The target was a putative HNH endonuclease from Dolichocephalovirinae, possibly a single domain of it.

Target sequence: MLRADPAEMRRHVFFRDQGVCAMCKKRWLYLDDAWQADHIEPLFLAFGDLAYWEPENVQVLCTDPCHKQKSADDMRKYGFVLKLTREQKKPQERRRLAERLG

Starting minibinder sequence: MSEAEEIRRRFAEVLDEIEAGRLGDPRLWELADAYNAAVMAGPPGSPDMTDEDYELAERYMRLKRRRDQ

No binder here was made or assayed; all structures and binding effects are computed predictions.

The first mutant, carrying binder edits P44H and E58F, was predicted to bind far less tightly than the starting design, which remained the baseline. Loop residue P44 had nestled against target A4, M9, H12 and P55, while E58 in helix 3 lay against target F15. The mutant could not be placed reliably. Either larger ring may have crowded the interface.

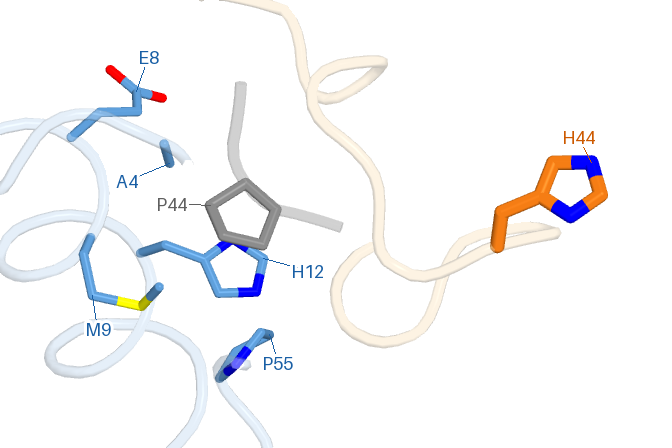
P44H overlaid on the earlier pose near target A4, M9, H12 and P55, with the old side chain gray, the new one orange and target residues blue. These views use one predicted model apiece and draw its polar contacts as dashes; some don't hold up in repeat predictions, and the text doesn't count them.

Predicted affinity after D51N, in helix 3, was reduced. A salt bridge to target R11 became a hydrogen bond. Asparagine resembles aspartate in shape but is neutral, so the charge probably mattered.

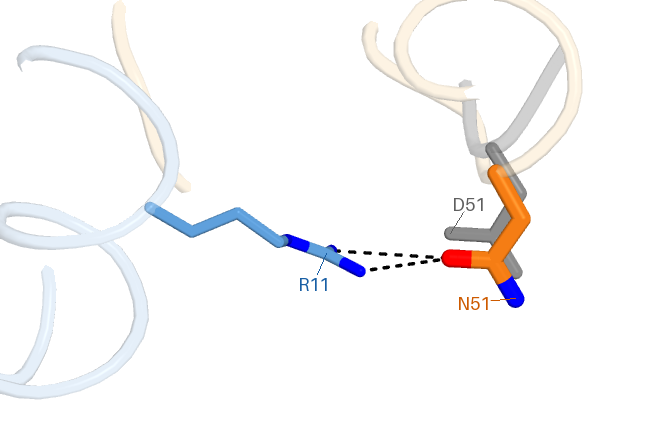
D51N beside target R11.

For M40K, modelled binding deteriorated sharply. M40, in helix 2, had rested against target H12, F15 and R16, and the mutant had no dependable placement. Lysine probably suited this patch poorly, bringing positive charge to an aromatic ring and an arginine.

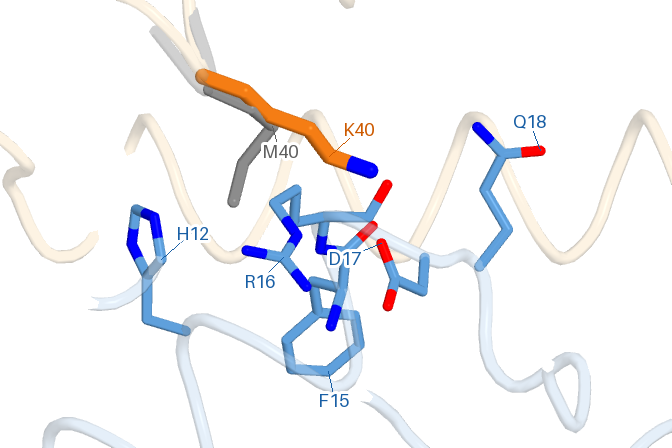
M40K overlaid on the earlier pose near target H12, F15 and R16.

The M40I/E58N/K64S mutant was expected to bind far less tightly than the baseline. I40 kept target F15 and R16 but lost H12, N58 still met F15, and S64 in helix 3 hydrogen-bonded to target R27 instead of Q18. Binder P44 also lost target A4, M9 and H12. New contacts, including a salt bridge from binder D68 to target R27, apparently did not compensate.

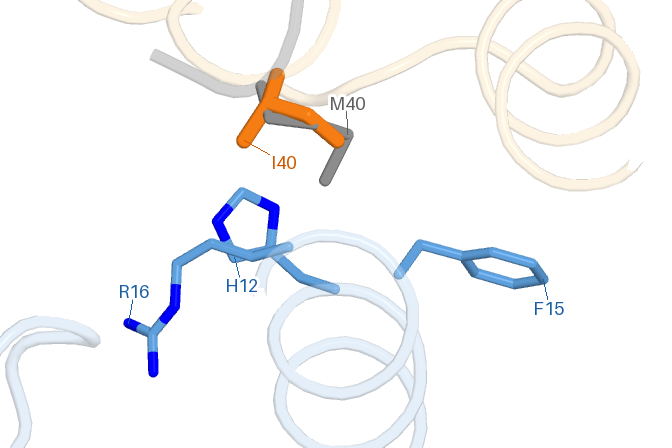
M40I with target H12, F15 and R16.

Predicted affinity after D53S improved, and this mutant became the baseline. Neither residue at this helix 3 position made a lasting contact with the target, so the contacts did not explain the gain.

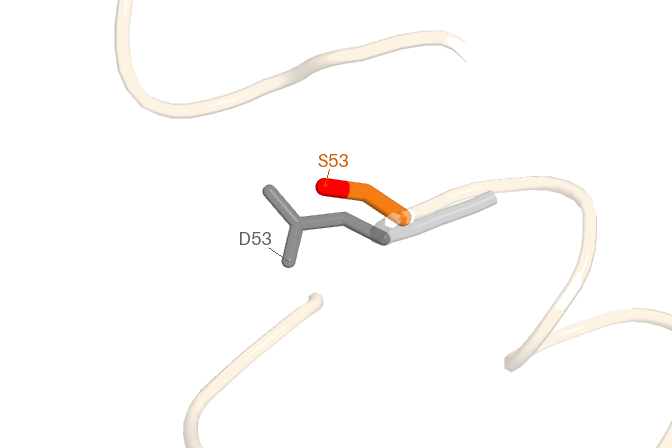
D53S, with no target residue near enough to draw.

For P44A/D51E/K64Y, computed binding fell steeply. No reliable complex emerged. The edits shrank the loop residue facing target M9 and P55, lengthened the acid paired with target R11, and replaced the lysine bonded to target Q18, but their effects could not be separated.

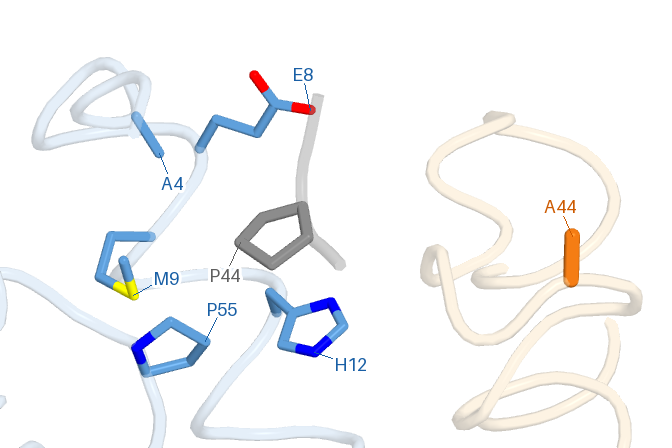
P44A overlaid on the earlier pose near target A4, M9, H12 and P55.

The N36M/R65H mutant was predicted to bind more tightly and became the baseline. In helix 2, N36 had grazed target Q18, and M36 lightly touched both Q18 and F15. In helix 3, R65 had hydrogen-bonded to the backbone of target Q18, R27 and L29 and leaned on W28, whereas H65 simply rested against L29. Those bonds were evidently dispensable, although neither edit could be credited alone.

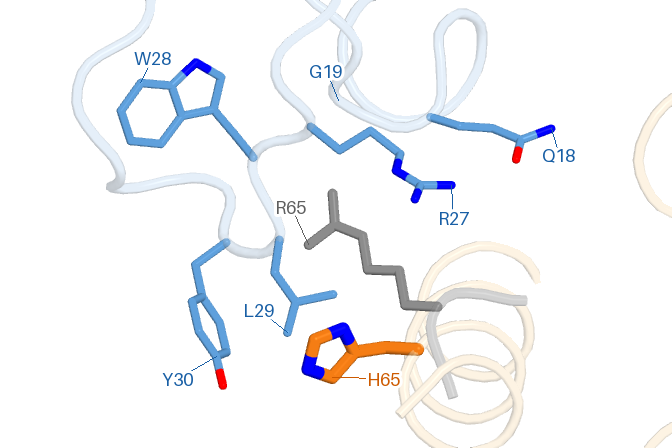
R65H near target Q18, R27, W28 and L29.

Modelled affinity after P44N was greatly reduced. N44 kept none of proline's steady contacts. Binder M40 and Y54 lost, respectively, their contact and hydrogen bond with target H12, and the binder G45 backbone lost its bond to target E8. Binder M36 and P47 gained contacts, but the polar amide seemed unable to anchor the loop in a largely nonpolar site.

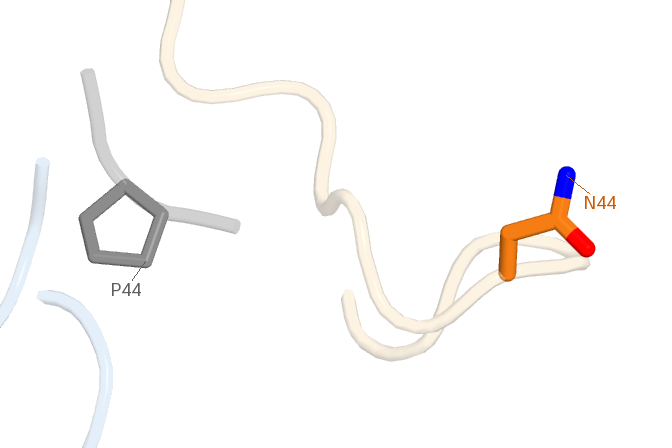
P44N, with the old binder overlaid on the new pose and no target residue near enough to draw.

For binder E55D, predicted binding held roughly steady, and the edit was not retained. It shortened a helix 3 side chain while preserving its charge, and neither version engaged the target consistently.

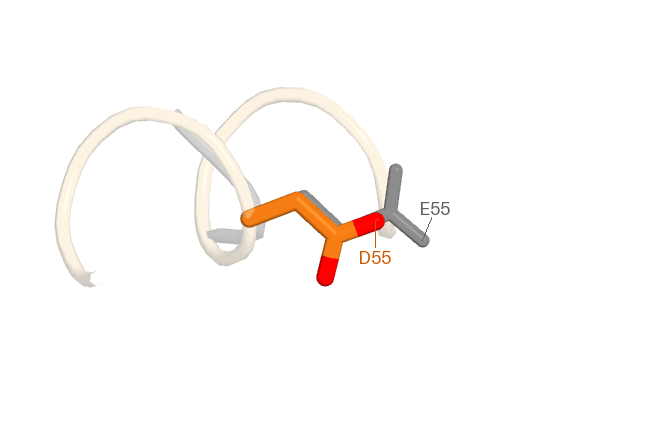
E55D, with no target residue near enough to draw.

The M40A/H65R mutant was expected to bind far less tightly than the baseline. A40 only brushed target H12, F15 and R16, and the restored R65 met L29 without recovering its backbone bonds. Binder G45 lost its bond to target E8, and M49 lost its contact and Y54 its bond with target H12, although binder G42 gained a backbone bond there. Alanine may have been too small, but the reversion could also have contributed.

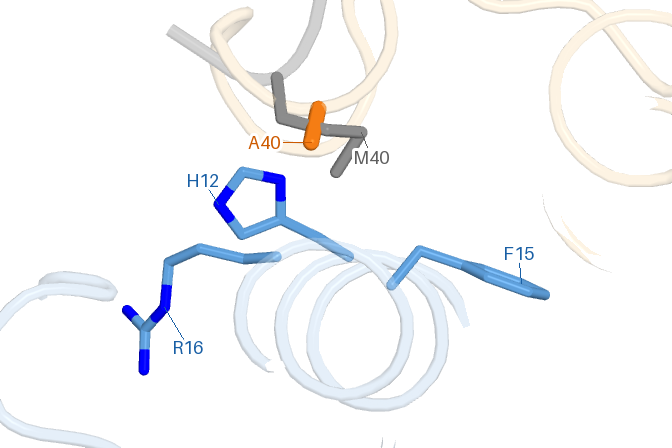
M40A with target H12, F15 and R16.

Computed affinity after P44A/Y60K/M61Q was reduced. The binder adopted a different pose, with A44 disengaged. In helix 3, Y60 had skimmed target Q18, and M61 had covered target F14, F15 and Q18. K60 instead bonded to the target L29 backbone and touched Y30, while Q61 bonded to the backbone of target L31 and D32. These polar contacts apparently did not make up for the lost nonpolar ones.

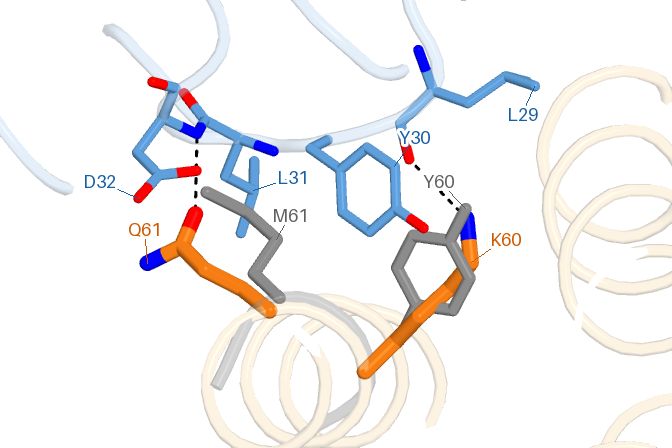
M61Q and Y60K near target L29, Y30, L31 and D32, with the old binder overlaid on the new pose.

For binder Y54F/E58P, predicted binding deteriorated severely. The mutant could not be positioned with confidence. Y54 had lain against target R11, H12 and F15 and hydrogen-bonded to H12. Phenylalanine lacks its hydroxyl, and proline may have distorted helix 3 where it faced target F15; either could have been responsible.

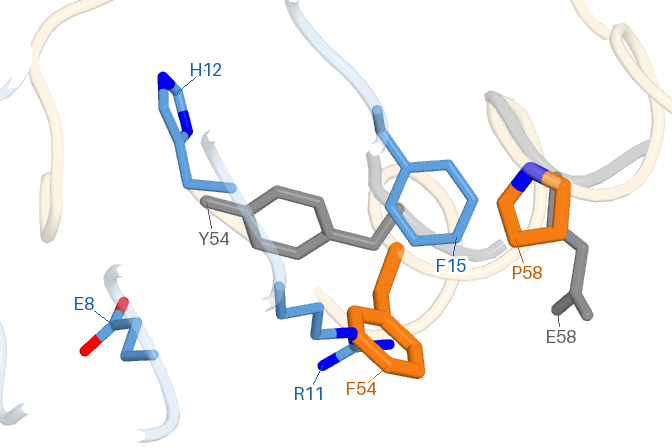
Y54F and E58P overlaid on the earlier pose near target E8, R11, H12 and F15.

Taken alone, G45V was predicted to bind about as tightly as the baseline and was not kept. The loop's backbone bond to target E8 gave way to a valine contact with target A4, and binder Y60 settled against target Q18. The gains and the loss may have offset each other.

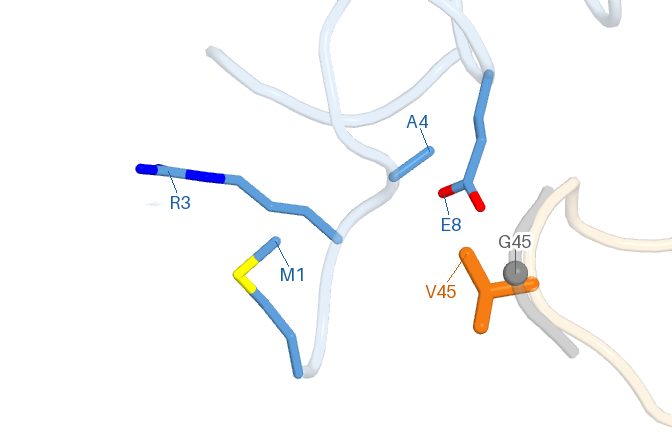
G45V near target A4 and E8.

Modelled affinity after P43Q/P44T/M61I was much reduced. No trustworthy arrangement was found. Loop residue P43 had only grazed target H12, but P44 and M61 had been well seated. Threonine's hydroxyl may have suited the nonpolar loop site poorly, or branched isoleucine may have fitted target F14 and F15 less well than flexible methionine.

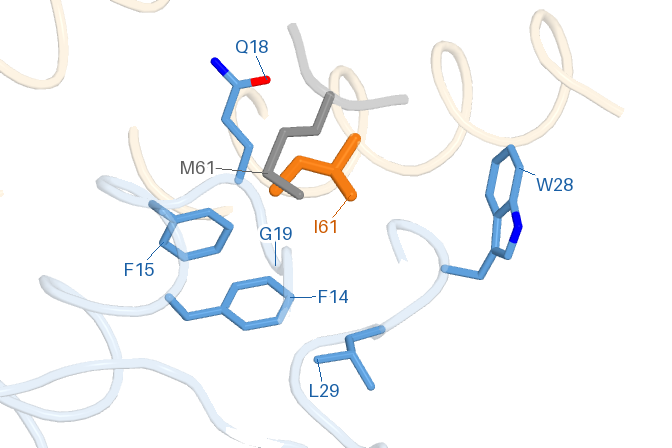
M61I near target F14, F15 and Q18.

For M40D/G45H/Y60P, expected binding dropped drastically. The mutant's placement was uncertain. Plausible causes included a short, charged side chain facing target F15, a bulky ring where the loop had bonded to target E8, and a proline within helix 3.

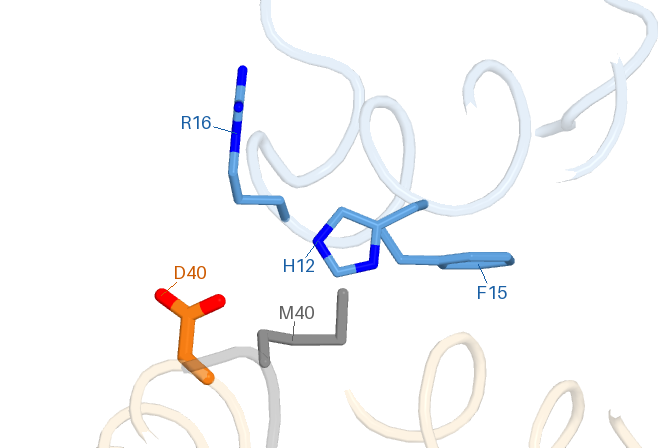
M40D overlaid on the earlier pose near target H12, F15 and R16.

The P43R/P44V/K64R mutant was predicted to bind more tightly and became the baseline. Where P43 had hardly engaged target H12, R43 formed salt bridges with target E54 and E56 and lay against P55. V44 preserved proline's contacts and added target E8, suggesting that the site needed a compact nonpolar group rather than proline itself. R64 kept the bond to target Q18 but sat near the like-charged target R27. Binder M36 closed onto target F15, and binder Y54 gained a contact and hydrogen bond with target E8. No edit was isolated.

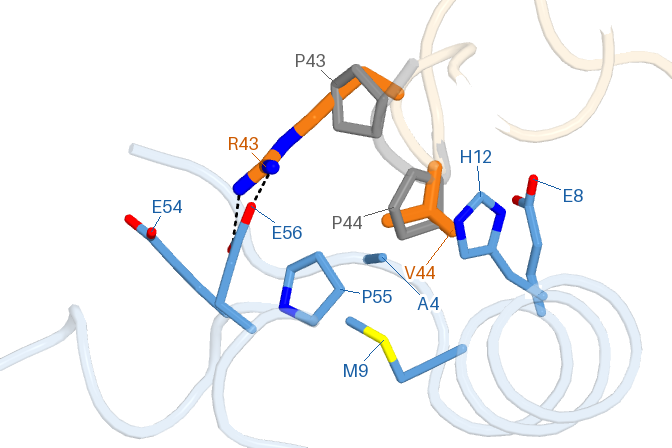
P44V and P43R with target A4, E8, M9, H12, E54, P55 and E56.

This mutant was the best design overall, with a confidently modelled interface and far better predicted binding than the start. It carried N36M, P43R, P44V, D53S, K64R and R65H.

Final sequence: MSEAEEIRRRFAEVLDEIEAGRLGDPRLWELADAYMAAVMAGRVGSPDMTDESYELAERYMRLRHRRDQ

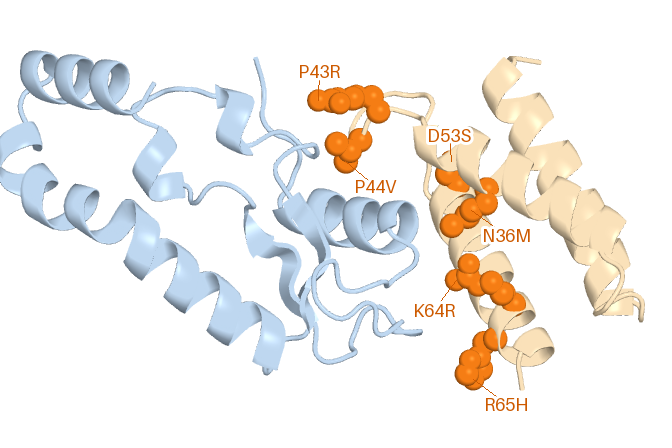
The final complex, with the target pale blue, the binder pale orange and side chains differing from the start as orange spheres.

The predictions favored a binder that covered the target's H12, F14 and F15 with methionines at positions 40 and 61 and tyrosine at 54, whose hydroxyl could also bond to target E8 and H12. Binder position 44 favored proline or valine against target A4, M9 and P55. Around this core, the preferred designs paired binder D51 with target R11 and, with less direct evidence, R43 with target E54 and E56, while lysine or arginine at 64 bonded to target Q18. M36 and H65, which improved the prediction together, met target F15 and L29.

The clearest things to avoid were lysine at binder position 40, asparagine at 44 and loss of the negative charge at 51. Alanine at 40 or 44 and prolines in helix 3 appeared only in combinations, all predicted to bind less well.